Engineer: The target is E3 ubiquitin-protein ligase TRIM71-like, from Saccostrea echinata.

Target sequence: MALKRYQKIKTLLTFTGWTPRGLCVTANNDVLVSMFRQGEPDKVVRYSGVTVIQEFSRDSQGNFLFRDASFVCENTNTDVCVRDVETRCVVVVKSTGVPRYKYSGRSHSKFEPGCVSCDSQSHILIADKNQHCIHIIDKDGKFLSLINKHFIKLPVGINVSEDDTLYVAERKSGKIKVIKYLSD

Starting binder: MKIKVSLTVAGQPVEFEASGEVEMVPKKNGSLRFYFLDSSDKDSTKIKYLEVEDASEIENLKITPENS

Analyst: All structures here are computed, so every effect on binding is a prediction, not a measurement.

Engineer: What do the binder substitutions F34N and L37K do?

Analyst: They are predicted to impair binding, so the starting design remains the incumbent. K37 keeps leucine's contacts with target P20 and R21 and hydrogen-bonds to the R21 backbone, but may bring like charges together. N34 loses phenylalanine's faint contact with target I176. Either could be responsible.

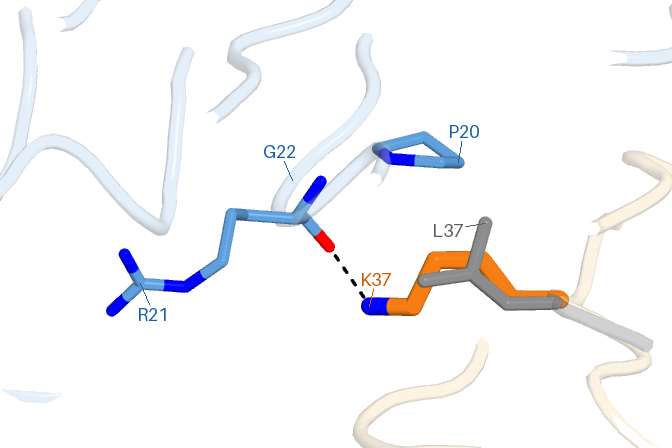
L37K beside target P20, R21 and G22, with the old side chain gray, the new one orange and target residues blue. In every panel, a dashed line is a polar contact in that particular model; the description keeps to bonds found in a majority of the models.

Engineer: What about K27Y with K28Y?

Analyst: The pair is predicted to be neutral. Neither residue at binder position 27 holds a steady contact. In the loop, Y28 still lies against target E162 but gives up lysine's salt bridge, which therefore seems dispensable.

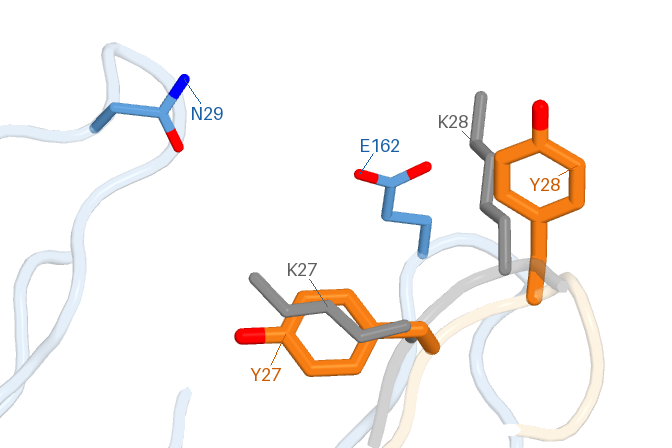
K27Y and K28Y with target N29 and E162.

Engineer: And E21D with I47M?

Analyst: The modelled interaction is essentially unchanged. Binder D21 trades a salt bridge to target R83 for hydrogen bonds to the backbone of target R21 and F71. M47 keeps its backbone pairing with target L12 and L13, while its side chain exchanges L12 and V33 for V31.

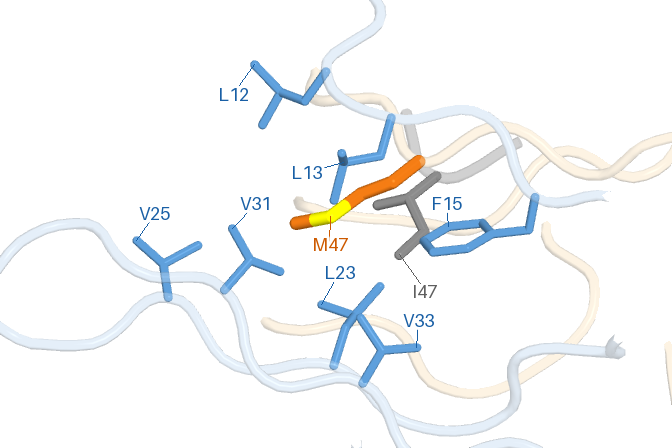
I47M among target L12, L13, F15, L23, V31 and V33.

Engineer: How do E21Q and P65V fare?

Analyst: They are predicted to stabilize the complex, and this becomes the incumbent. Binder Q21 loses the salt bridge to target R83, stays against F71 and hydrogen-bonds to the L23 backbone. V65 reaches target V156, where proline had no lasting contact, and valine generally suits a strand better. The trial cannot divide the credit.

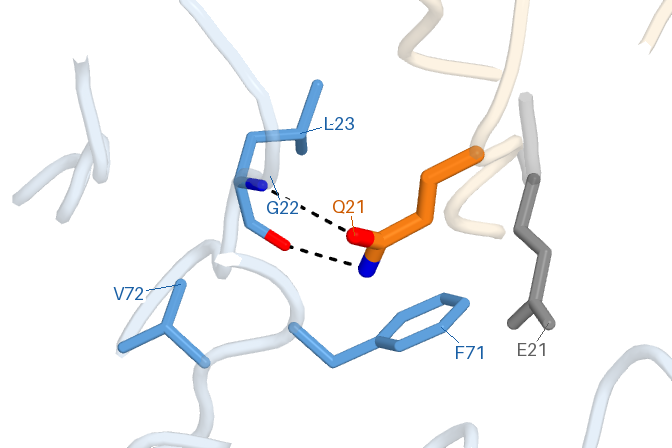
E21Q near target G22, L23, F71 and V72, with the old binder superimposed on the new pose.

Engineer: On that design, what do P26K and I63Q do?

Analyst: They are predicted to improve binding, and both are carried into a new incumbent. Binder K26 only brushes target E162, where proline had no steady contact. Q63 retains isoleucine's contact with target I176, adds A169 and pairs backbones with G174. That may secure this strand, though neither substitution is tested alone.

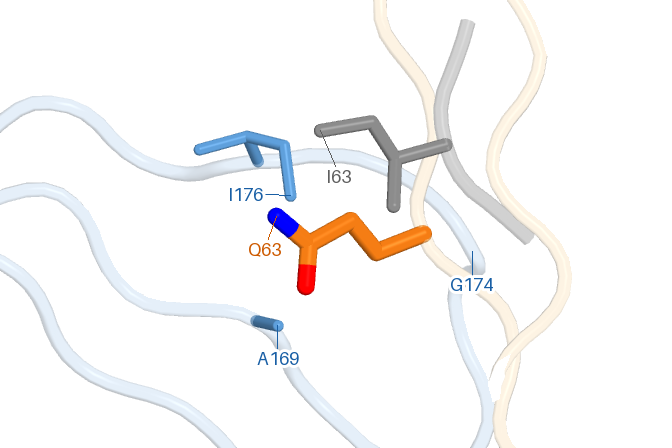
I63Q with target A169, G174 and I176.

Engineer: What happens with V14I and L37F?

Analyst: They are predicted to be tolerated, without gain. Binder I14 loses valine's contact with target Q7 and merely grazes Y6. F37 covers target P20, R21 and L23 as leucine does, and adds G22, so there appears to be room for a ring.

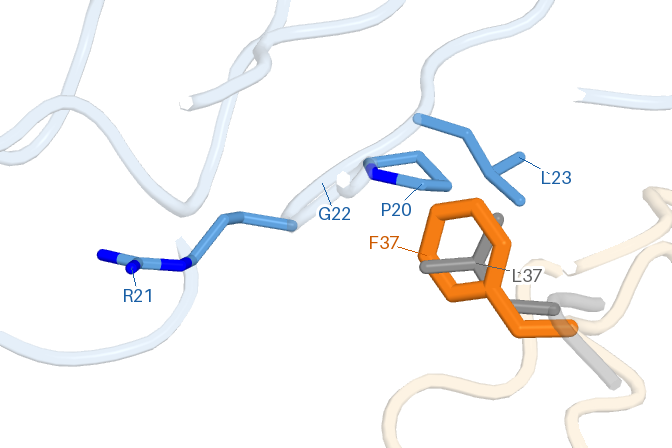
L37F against target P20, R21, G22 and L23.

Engineer: Suppose L37F comes with E51L instead?

Analyst: The predicted effect is neutral. The ring makes the same contacts as before. Binder position 51 only skims target K8 with either side chain, leaving leucine little to bury.

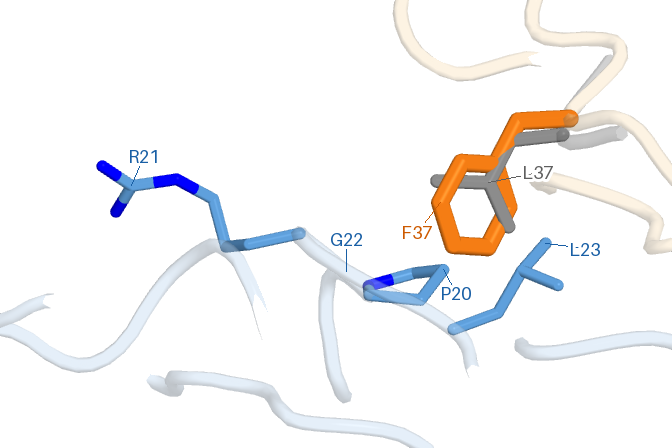
L37F with target P20, R21, G22 and L23.

Engineer: What do M24I and L32M change?

Analyst: Predicted binding stays about level. Binder I24 loses methionine's contacts with target N159 and Y167, including a backbone hydrogen bond, and position 32 has no steady partner either way. The contacts don't explain why that loss costs so little.

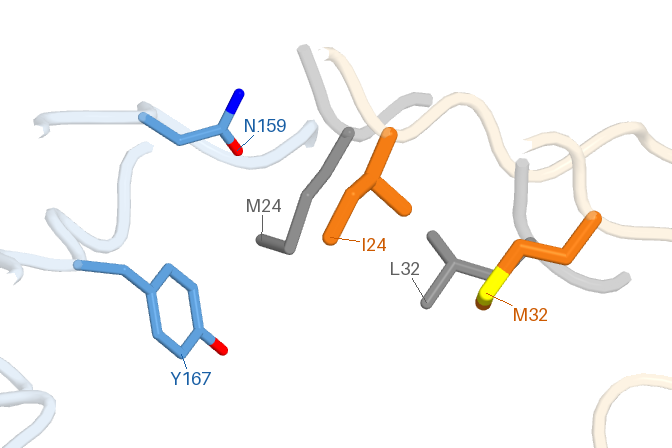
M24I and L32M with target N159 and Y167.

Engineer: And M24I with K46S?

Analyst: This pair is predicted to be tolerated too. Binder I24 barely reaches target N159. K46 stretches across target T11 and T14, whereas the short serine keeps only T14 and hydrogen-bonds to it. A long, charged side chain seems optional here.

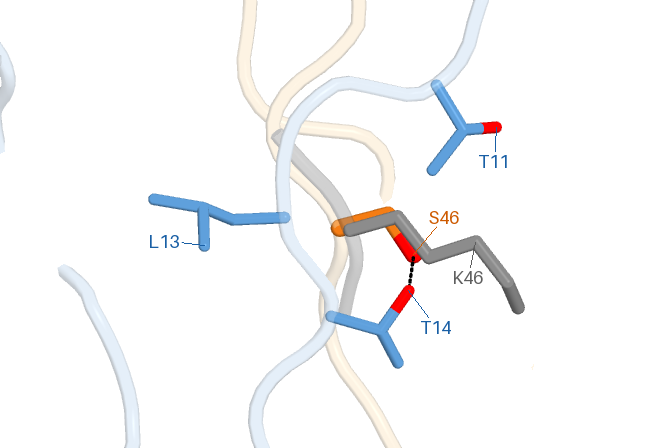
K46S beside target T11, L13 and T14.

Engineer: How about the loop substitutions D43G and E53L?

Analyst: The modelled interaction holds steady. Binder position 43 stays at the fringe of target F15 and T16. Unlike glutamate, L53 rests against target R5 and pairs with its backbone, while binder E51 pairs with target Q7. Longer pairing evidently need not improve the prediction.

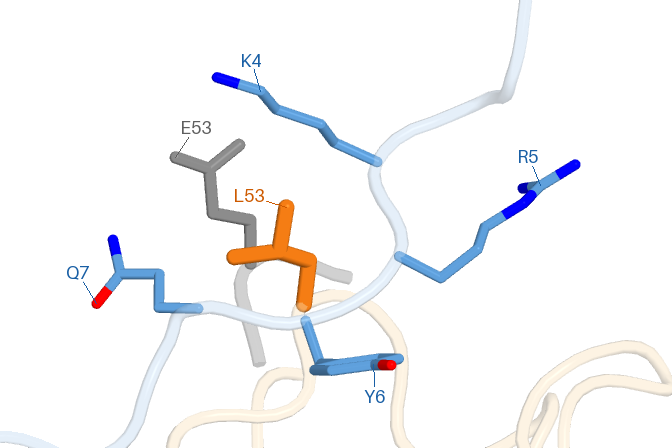
E53L near target K4, R5, Y6 and Q7.

Engineer: What comes of F36L with Y49I?

Analyst: They are predicted to destabilize the complex severely. Binder F36 sits on target I9, but leucine loses that contact and just grazes L23. I49 keeps the backbone pairing with target K10, while its side chain shifts from K10 to L12. Losing either aromatic ring could account for the damage.

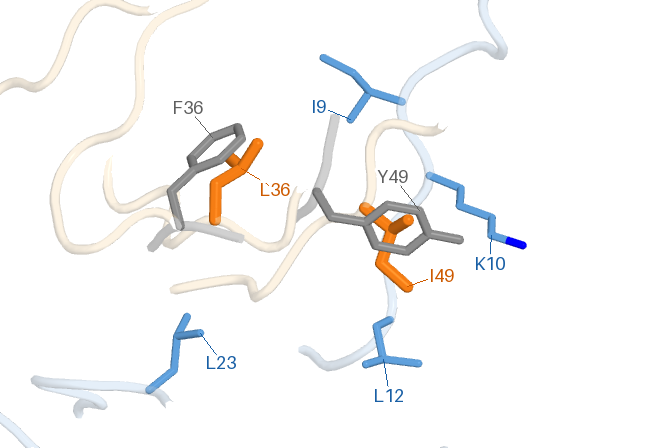
F36L and Y49I with target I9, K10, L12 and L23.

Engineer: What about E23D and L50E?

Analyst: The modelled interaction gets much weaker. Binder D23 stays on target L23 and adds a hydrogen bond to the target's V25 backbone. Binder L50 spans target Q7, K8 and I9, but glutamate keeps only I9. A charge against that hydrophobic side chain is a plausible cost, though D23 may contribute.

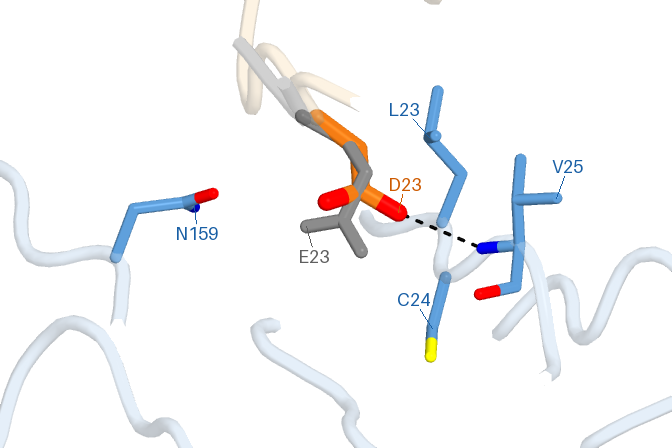
E23D beside target L23, C24, V25 and N159.

Engineer: And Q21S with E23Q?

Analyst: These are predicted to be neutral. The smaller binder S21 keeps target F71 but loses C115. Q23 moves from target L23 to C24 and V25, hydrogen-bonding to the latter's backbone. Both positions seem to accept several polar side chains.

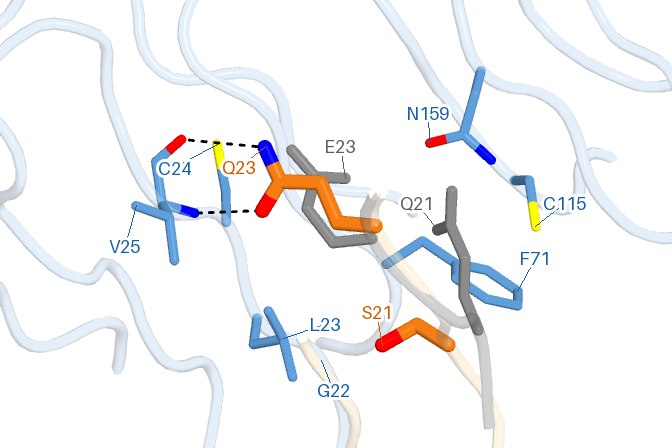
Q21S and E23Q with target G22, L23, C24, V25, F71, C115 and N159.

Engineer: What do D43L and I47M do?

Analyst: They leave predicted binding much as it is. Binder L43 remains as peripheral as aspartate, hardly meeting target F15 and T16. M47 again preserves the backbone pairing and trades target L12 and V33 for V31, suggesting this hydrophobic patch accommodates either shape.

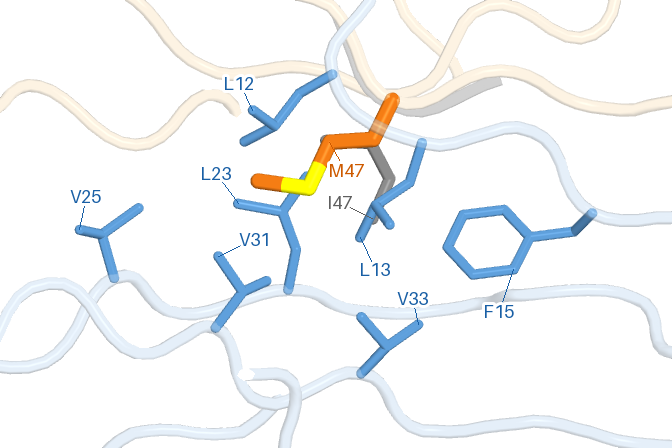
I47M among target L12, L13, F15, L23, V31 and V33.

Engineer: How does L37F fare with L50S?

Analyst: The combination is predicted to be highly damaging. Binder F37 makes the contacts it made in two neutral trials, so suspicion falls on S50. Serine hydrogen-bonds to target Q7 but gives up leucine's packing along Q7, K8 and I9, probably a poor exchange.

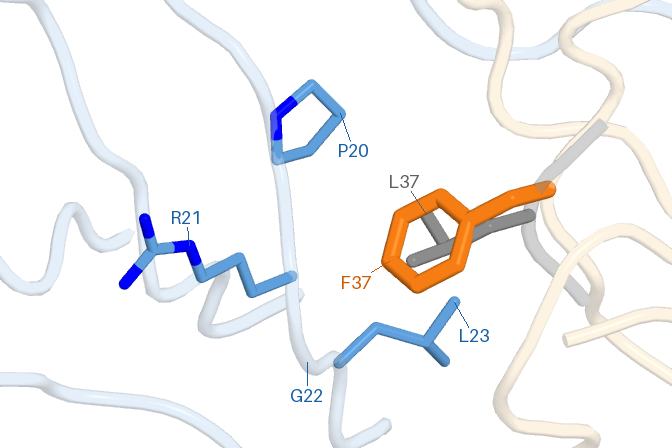
L37F beside target P20, R21, G22 and L23.

Engineer: What about E23Y with L50Q?

Analyst: They are predicted to be deleterious. Binder Y23 extends from target L23 to C24 and V25, with a hydrogen bond to the V25 backbone. Q50 keeps target I9 and bonds to the Y6 backbone, but loses Q7 and K8. The smaller penalty than with serine or glutamate might reflect a long, uncharged side chain, though the accompanying substitutions differ.

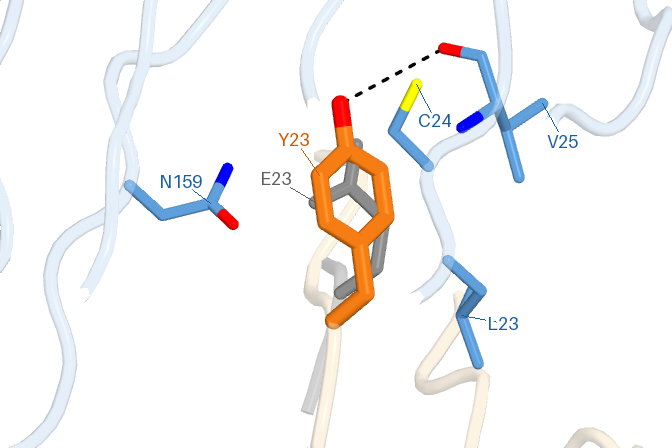
E23Y with target L23, C24, V25 and N159.

Engineer: And E23Y with K27R?

Analyst: This is predicted to be neutral. Binder R27 hydrogen-bonds to target N29 just as lysine does, and Y23 repeats its previous contacts. That points to L50Q as the likely liability in the preceding trial.

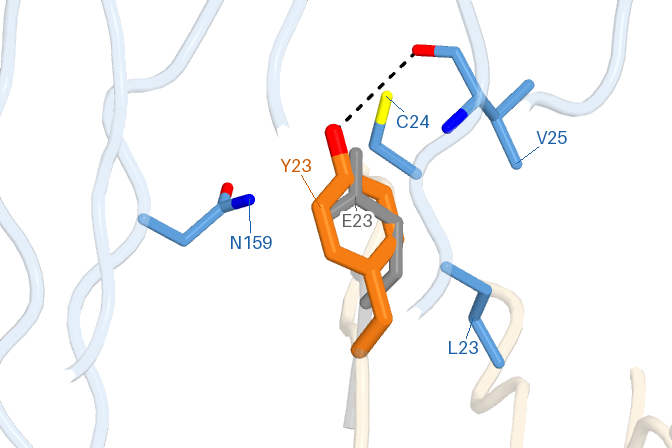
E23Y against target L23, C24, V25 and N159.

Engineer: What happens with F36I and I47M?

Analyst: They are predicted to impair binding sharply. Binder M47 behaves as in its two neutral trials. I36, like L36 earlier, leaves target I9 and scarcely reaches L23. The likely lesson is that these smaller aliphatic side chains cannot replace the ring's reach.

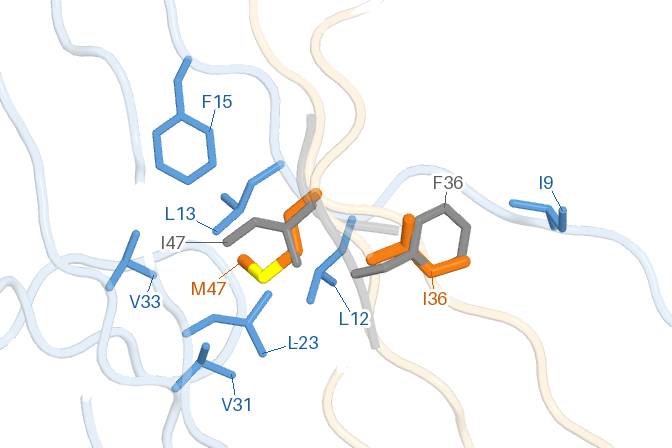
F36I and I47M with target I9, L12, L13, F15, L23, V31 and V33.

Engineer: Which design comes out best overall?

Analyst: The incumbent carrying E21Q, P65V, P26K and I63Q. It is predicted to bind far better than the start, with a confidently modelled interface.

Final binder: MKIKVSLTVAGQPVEFEASGQVEMVKKKNGSLRFYFLDSSDKDSTKIKYLEVEDASEIENLKQTVENS

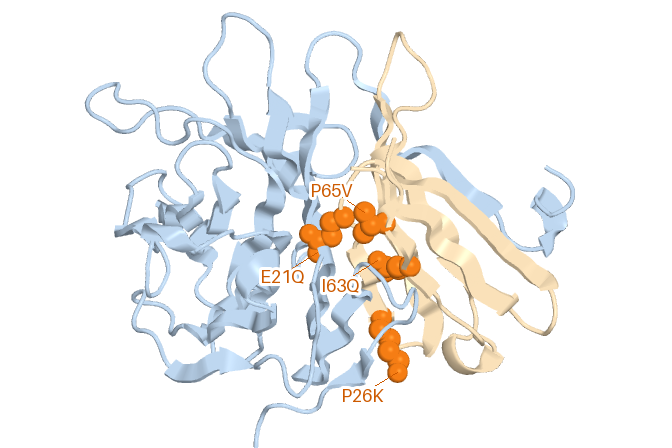
The final complex, with the target pale blue, the binder pale orange and side chains that differ from the start as orange spheres.

Engineer: So what does this target want from a binder?

Analyst: The predictions favor a binder strand, residues 45 to 50, whose backbone pairs with target K10, L12, L13 and F15. They favor covering target I9 with binder F36 and L50, and placing isoleucine or methionine at 47 against target L13, F15 and L23. Leucine or phenylalanine suits binder position 37, and tyrosine is the safer choice at 49.

The favored pairs of substitutions put an uncharged polar residue at binder 21 by target F71, valine at 65 on target V156, glutamine at 63 along target A169, G174 and I176, and lysine at 26. Binder positions 23, 24, 27, 43 and 46 look permissive.

The predictions argue against smaller aliphatic residues at 36 and polar or charged ones at 50. In these models, a new hydrogen bond does not make up for lost packing around target I9.